# Recognition of a DUF4279 domain by a minibinder

The target was a DUF4279 domain-containing protein from Alphaproteobacteria: MAGIGRTVLTLRFFGEDLHPAELTRLLGSEPTKSELKGDVRPSGHVAKAGSWRLSVEDRAPGDLECQIRNLFAGLTADVGTWTALSSRYRGDLFCGLFMQQGNEGLDLEPETLAMIGNRGLRLAVDIYDPGDDEP

The starting design was a 93-residue minibinder: GIVVKVKSVQKLLAIVKKLAKRTGLELYEDYEFETVTYLLYNAKGEEAAEVYYDKKEKTVTFYSFETEDKEAATPEQIAEAFIELAREAGVEV

Co-folded model of the target and the binder:
Amino acid sequence: MAGIGRTVLTLRFFGEDLHPAELTRLLGSEPTKSELKGDVRPSGHVAKAGSWRLSVEDRAPGDLECQIRNLFAGLTADVGTWTALSSRYRGDLFCGLFMQQGNEGLDLEPETLAMIGNRGLRLAVDIYDPGDDEP
Amino acid sequence: GIVVKVKSVQKLLAIVKKLAKRTGLELYEDYEFETVTYLLYNAKGEEAAEVYYDKKEKTVTFYSFETEDKEAATPEQIAEAFIELAREAGVEV
Repeated sequence: MAGIGRTVLTLRFFGEDLHPAELTRLLGSEPTKSELKGDVRPSGHVAKAGSWRLSVEDRAPGDLECQIRNLFAGLTADVGTWTALSSRYRGDLFCGLFMQQGNEGLDLEPETLAMIGNRGLRLAVDIYDPGDDEP
Repeated sequence: GIVVKVKSVQKLLAIVKKLAKRTGLELYEDYEFETVTYLLYNAKGEEAAEVYYDKKEKTVTFYSFETEDKEAATPEQIAEAFIELAREAGVEV
């Protein structure tokens, strides 16, 4: 169990030629957000690659183990599908760790690490300190 | 858009959550390694504002847009609210 104040988890795939509908079909779930290369937002930002993103519900307090297990439980169990996708596209689990104190730890069970690795996914961790708000 | 410096993601998120509450907009949080994007949607699902954050440069680029929701805050009102909230948080605008 992580002692972190809030954890955010997003499964992500990126690729120049990524077609989100294909990933939806193969993975078995609709994404929370997807883009085709060249998609333009009202701000004028242009997507530089296709993407498929699936976020699970945030946990406060953090519980990355539960989030990872819930994520995979809702998707295909076919490891061959996962390894084929991860060989074609950059696949990762993006973990946003929102700290509430300067010294907090994170621990993942060996089985959870194997689930990530067996699917060819990177574990991408970004840690946000509590913030020193300067007036 | 408005460009400001903000030191951290959690400081920026606090500002944006207050903005969403004040304007009645729904916040979507999109986290990447190099950037953070906060999208603010009106009740009709239209993007009314966008907050783009470069984590390395610590720069925020703020945008607000006209929408078809006549009951919602105008782009100018959203921008003014953002400026006020940023200044309250100690950001130089």

The site lay largely on the target's strands, which presented the aromatic Phe94, Phe98 and Tyr128, the acidic Asp126, and the basic Arg6, Arg12, Lys33, Arg41 and Arg53. A loop containing Pro42 and Ser43 and a stretch near the C-terminus completed it. All structures and effects described here came from calculation, and none from experiment.

## The rim of the site

The first design carried K7N, replacing a binder loop lysine that rested against the target's Glu134. Computed binding was essentially unchanged, and the edit was not kept. Asn7 only grazed the target's Asp132, which suggested that this peripheral contact mattered little.

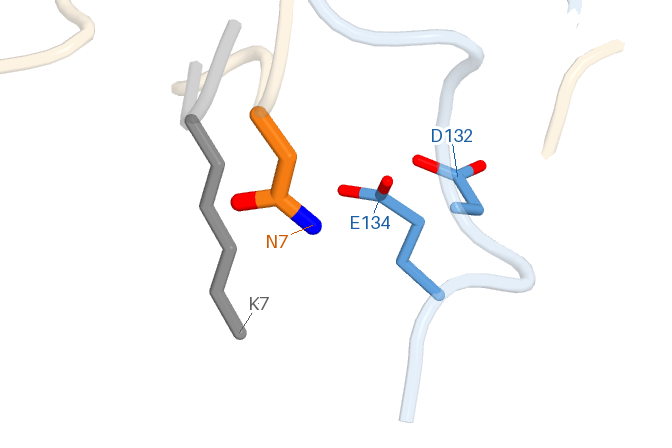
K7N near the target's Asp132 and Glu134, with the old side chain gray, the new one orange and target residues blue. Throughout, dashed lines are the polar contacts of just the one model drawn; the text counts only contacts that most of the models share.

The next design combined E50L and A89F. On the binder's fourth strand, Glu50 had formed a salt bridge with the target's Arg41 and a hydrogen bond with Ser43, while Ala89, in the second helix, had no lasting contact. The calculation disfavored the pair. Leu50 merely leaned on Ser43, Phe89 stayed off the target, and the binder's Leu39 and Phe65 lost contacts. Placing a hydrocarbon among polar partners was a plausible cost, although A89F may have contributed.

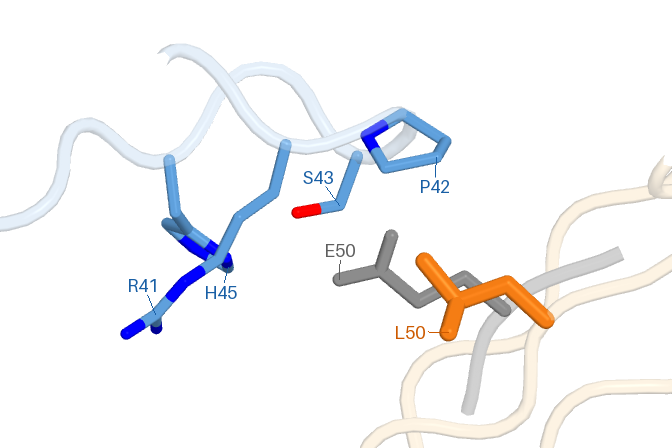
E50L beside the target's Arg41, Pro42, Ser43 and His45.

## The second strand and its adjoining loop

F33L altered a binder loop residue whose ring lay against the target's Phe94, Ala124 and Asp126. Computed binding held about level, and the starting design remained the reference. Leu33 only brushed Phe94 and Asp126, so a smaller hydrophobic side chain appeared adequate despite the looser fit.

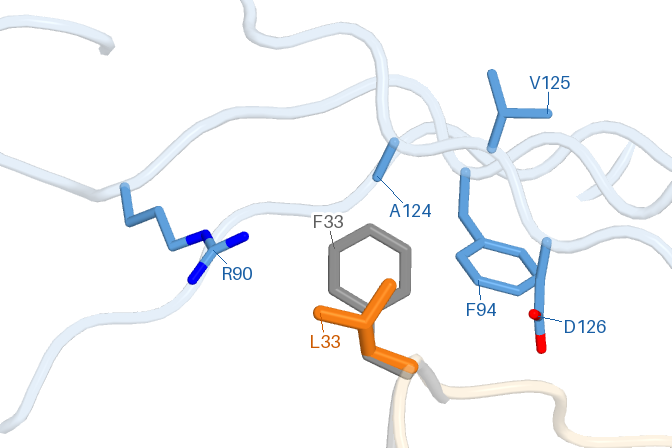
F33L facing the target's Phe94, Ala124 and Asp126.

In the same loop, E32N removed a glutamate that formed salt bridges with the target's Arg12 and Arg53. Computed binding went up, and this became the best design so far. Asn32 hydrogen-bonded to Arg12. The contacts alone did not explain the gain, but a buried carboxylate is costly to strip of water, and a short neutral amide may have met the arginine more cheaply.

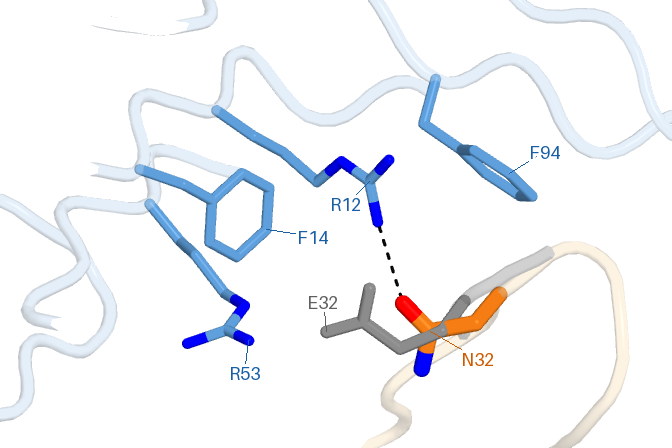
E32N with the target's Arg12 and Arg53.

With Asn32 retained, Y28Q replaced a tyrosine on the binder's second strand that lay across the target's Thr32 and Lys33. This design was disfavored by the calculation. Gln28 hydrogen-bonded to the backbone of Thr32, and the target's Lys33 traded its hydrogen bond with the binder's Tyr41 for a salt bridge with the binder's Asp30. In this setting, the new polar contacts apparently did not repay the loss of the ring's broad surface.

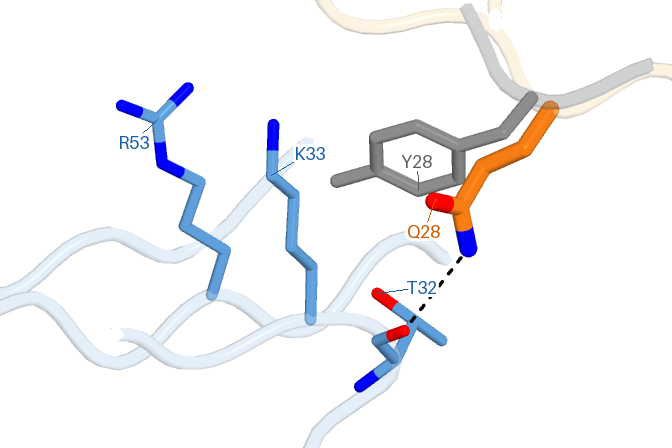
Y28Q next to the target's Thr32, Lys33 and Arg53.

F33N was then paired with A89M. The binder's Phe33 had covered the target's Phe94, Ala124 and Asp126, whereas Ala89 had just reached Pro135. Computed binding went down, despite some contacts gained elsewhere. Asn33 had only glancing contact with the target's Arg12 and Asp126, as did Met89 with Asp133 and Glu134. Since leucine had been tolerated at position 33, lost hydrophobic character was a likely cause, though the edits were not separated.

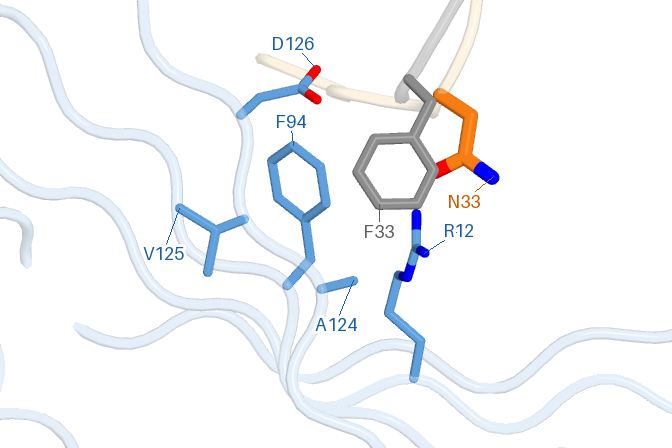
F33N among the target's Arg12, Phe94, Ala124 and Asp126.

## The first helix and the strand contacts

Another design joined Q10T with Y63T. Gln10, in the binder's first helix, rested on the target's Phe98 and hydrogen-bonded to the backbone of Met99, Tyr128 and Asp129. Tyr63, on the fifth strand, touched the target's Ser43. The calculation disfavored this combination. Thr10 kept only the bond to Asp129 and settled against Pro130 and Gly131, while Thr63 lost touch with the target. Threonine was probably too short to span the backbone groups that glutamine had reached, but either edit could have carried a penalty.

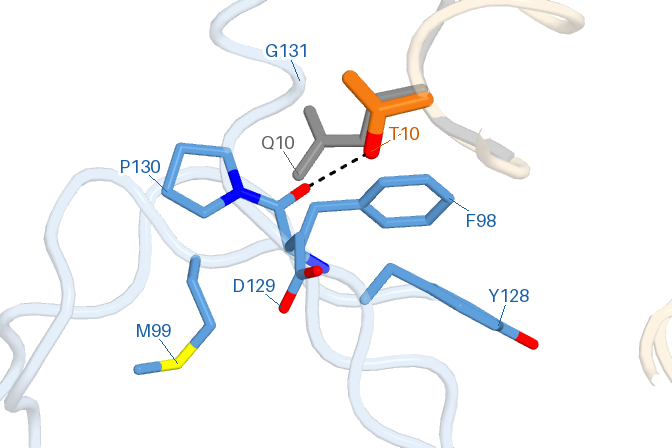
Q10T beside the target's Phe98, Met99 and Tyr128 through Gly131.

Y28Q returned together with D30E, exchanging both the ring over the target's Thr32 and Lys33 and a second-strand aspartate paired with Arg53. Computed binding showed no clear change, and neither edit was kept. Gln28 lay against Lys33, and the longer Glu30 bridged both Arg41 and Arg53, while the binder's Glu50 lost its link to Arg41. Because Y28Q alone had been disfavored, D30E appeared to compensate for it, perhaps through its greater reach.

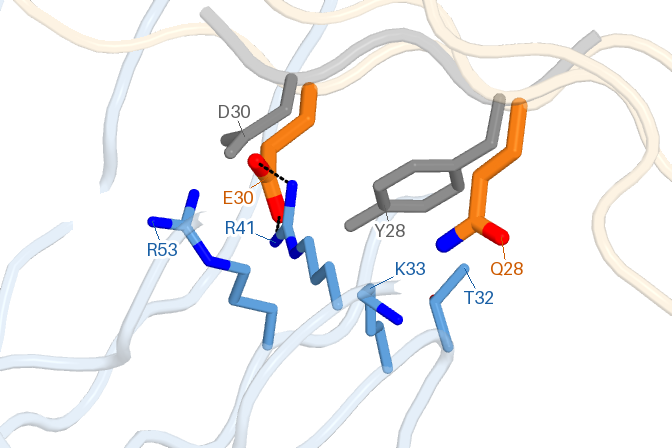
Y28Q and D30E with the target's Thr32, Lys33, Arg41 and Arg53.

Q10W and F33K together replaced the binder's glutamine bonded to the target backbone and its phenylalanine on the Phe94 patch. Computed binding fell. Trp10 contacted the target's Arg6, Phe98 and Pro130 but kept only the hydrogen bond to Met99, and Lys33 of the binder found no stable partner. The added bulk seemingly could not offset lost hydrogen bonds, a charge near a hydrophobic patch, or both.

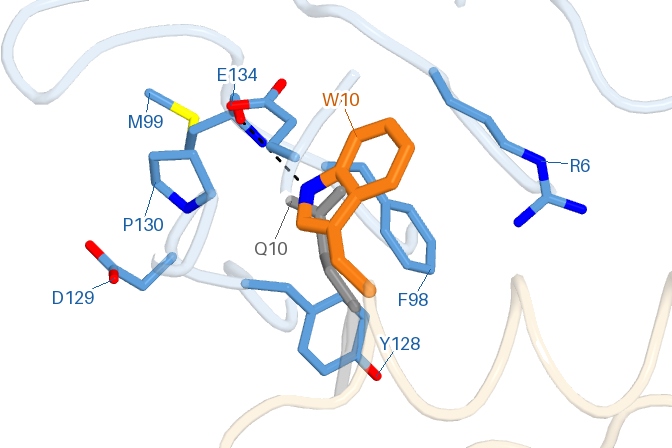
Q10W near the target's Arg6, Phe98, Met99 and Pro130.

## The basic surface and the aromatic patch

G1P and Y41E came next. The binder's N-terminal glycine lay away from the target, and its Tyr41, on the third strand, hydrogen-bonded to the target's Lys33. The calculation favored the pair, and both edits entered the best design so far. Pro1 also stayed clear of the target, whereas Glu41 formed a salt bridge with Lys33. Charge complementarity was the more evident explanation, although an indirect effect of the proline could not be excluded.

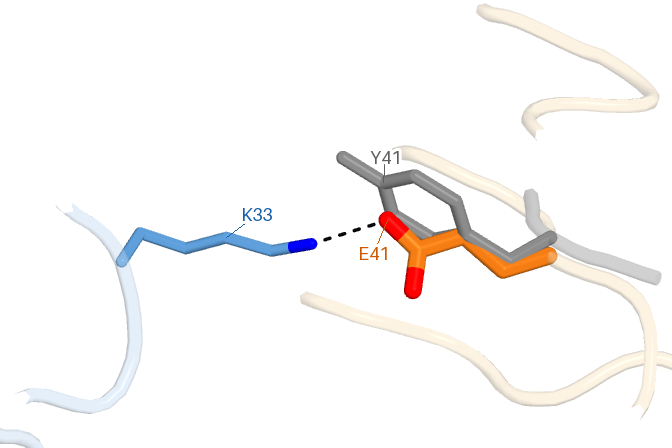
Y41E opposite the target's Lys33.

On that background, L13W was combined with D30E. Leu13, in the binder's first helix, touched the target's Phe98, and Asp30 was paired with Arg53. Computed binding rose, and both edits were carried forward. Trp13 spread over Phe98 and Arg6, while Glu30 lay along Arg53 and took over the Arg41 salt bridge from the binder's Glu50.

The binder's Tyr31 also gained hydrogen bonds to the target's Arg6 and Arg12, its Val9 reached Phe98, and its Lys17 no longer crowded the like-charged Arg6. An indole can lie well against both an aromatic ring and an arginine, so broader coverage may have helped, but the credit could not be divided between the edits.

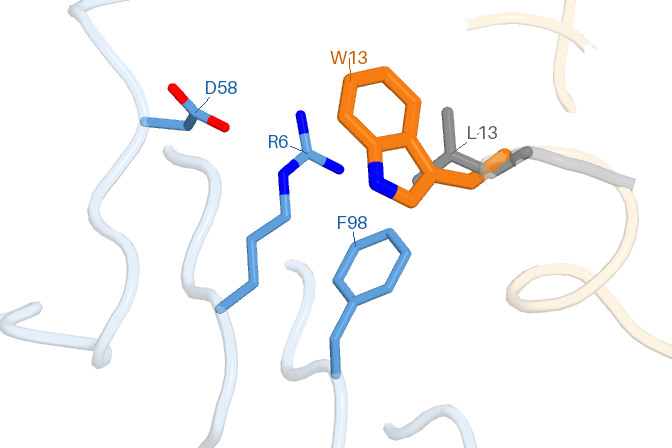
L13W with the target's Arg6, Asp58 and Phe98.

Y28F and F65M changed the binder's tyrosine over the target's Thr32 and Lys33 and its fifth-strand phenylalanine against Pro42 and Ser43. The calculation had no clear preference, so the best design so far stood. Phe28 and Met65 both preserved their predecessors' partners. The hydroxyl at position 28 and the ring at position 65 thus seemed dispensable when nonpolar surface remained.

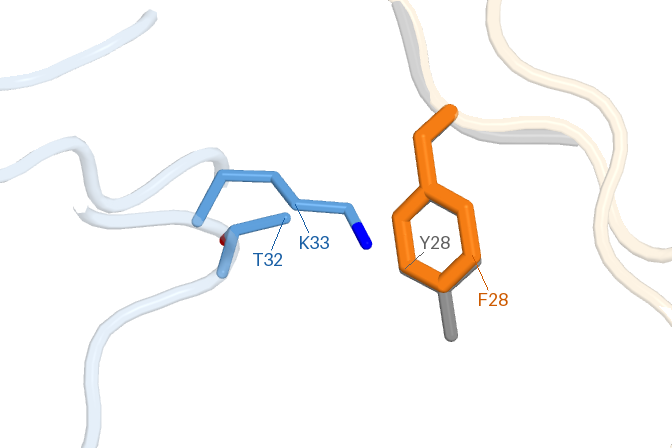
Y28F against the target's Thr32 and Lys33.

K11A and E30A removed two of the binder's salt bridges, from the helical Lys11 to the target's Asp132 and from Glu30 to Arg41. Computed binding stayed about the same, and the edits were set aside. Ala11 had no persistent contact and Ala30 scarcely reached Arg53, but the binder's Glu50 recovered its bridge to Arg41. That substitution of one acid for another may have cushioned the loss.

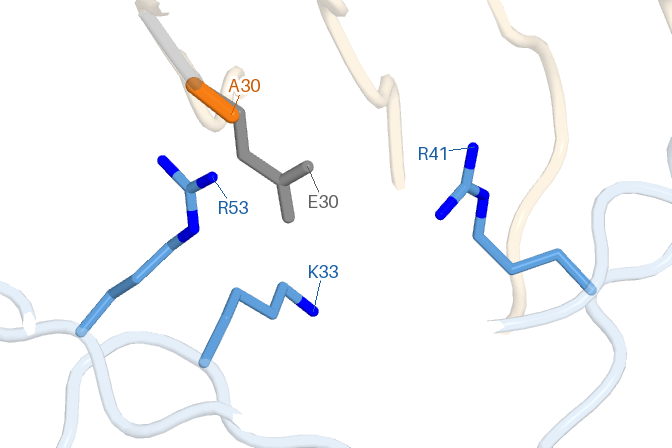
E30A near the target's Lys33, Arg41 and Arg53.

W13R was tested with E29A. The binder's Trp13 covered the target's Arg6 and Phe98, and its second-strand Glu29 formed a salt bridge with Arg6. The calculation neither favored nor disfavored the design, which was not adopted. Arg13 still lay against both residues and gained a salt bridge to the target's Asp58, possibly balancing repulsion from Arg6. Ala29 just skimmed the target's Ser55. A long side chain with a flat end evidently could serve at position 13 without being aromatic.

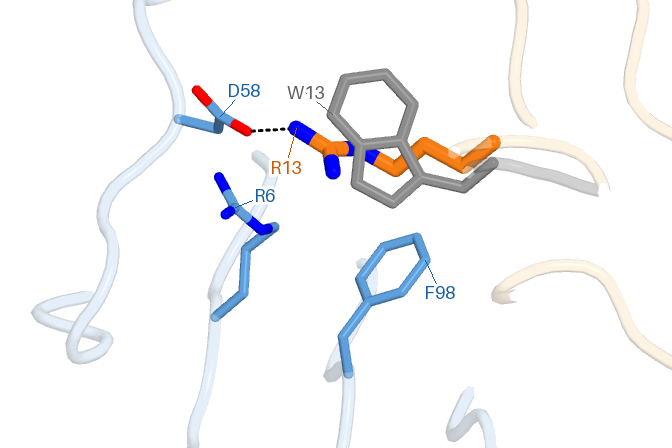
W13R beside the target's Arg6, Asp58 and Phe98.

## The edge around Ser43 and His45

Y52S and Y63Q replaced the binder's fourth-strand tyrosine against the target's His45 and its fifth-strand tyrosine against Ser43 and His45. Computed binding hardly moved, and both tyrosines were retained. Ser52 no longer reached the target, Gln63 touched only Ser43, and the binder's Glu50 lost a hydrogen bond to His45. Contacts with this histidine appeared to contribute little.

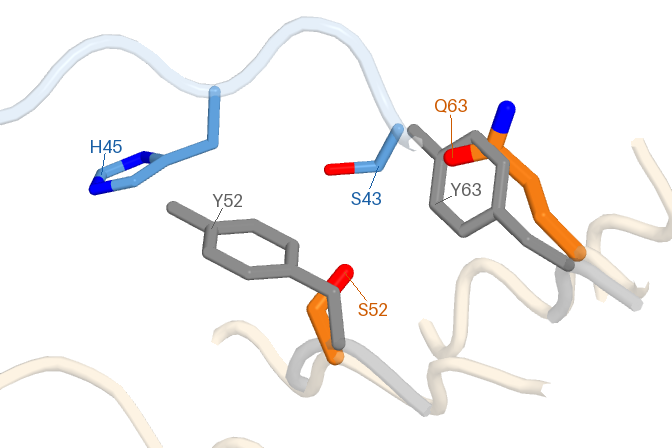
Y63Q and Y52S near the target's Ser43 and His45.

Y52T on its own shortened the binder side chain that rested on the target's His45. The calculation was again indifferent, and the edit was not kept. Thr52 made no lasting contact, and the binder's Glu50 and Tyr63 also parted from His45, supporting the inference that this edge was optional.

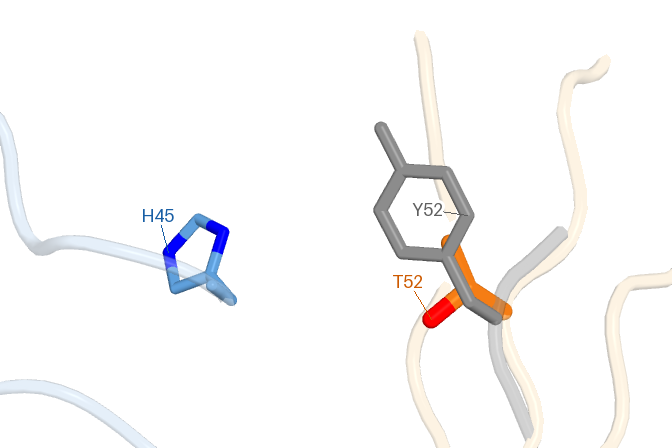
Y52T opposite the target's His45.

## What the target asks of a binder

The best design overall carried G1P, L13W, D30E, E32N and Y41E. Its computed binding was far better than that of the start, and its interface was predicted with confidence.

Its sequence was: PIVVKVKSVQKLWAIVKKLAKRTGLELYEEYNFETVTYLLENAKGEEAAEVYYDKKEKTVTFYSFETEDKEAATPEQIAEAFIELAREAGVEV

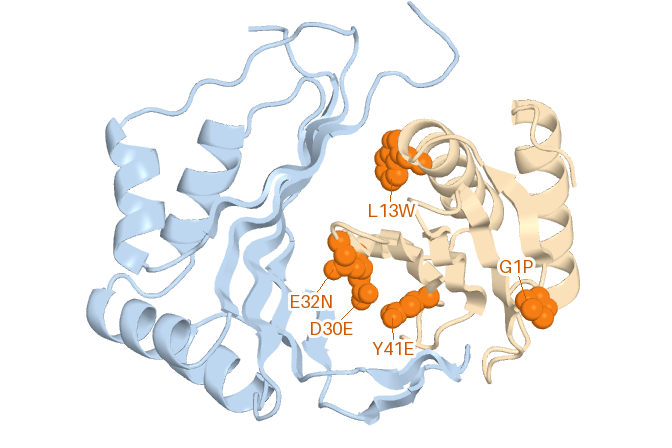
The final complex, with the target pale blue, the binder pale orange and side chains that differ from the start as orange spheres.

The predictions favored a binder that covered the target's Phe94, Phe98 and Tyr128, using Val9, the unvaried Tyr31, a large side chain at position 13 and a hydrophobic one at position 33. Gln10 supplied an amide that reached the target backbone. Against the basic surface, the preferred arrangement was neutral Asn32 at the target's Arg12 and Arg53, an aromatic ring at binder position 28, Glu41 opposite the target's Lys33, and an acid at binder position 30 or 50 within reach of Arg41.

The calculations argued against glutamine at binder position 28 unless Glu30 accompanied it. With less certainty, because these edits came in pairs, they argued against asparagine or lysine at 33, threonine or tryptophan at 10, and leucine at 50. Binder positions 7, 11, 29, 52 and 65 tolerated the replacements tried. More salt bridges did not reliably mean better computed binding, and a well-placed neutral group could be preferable to a charge.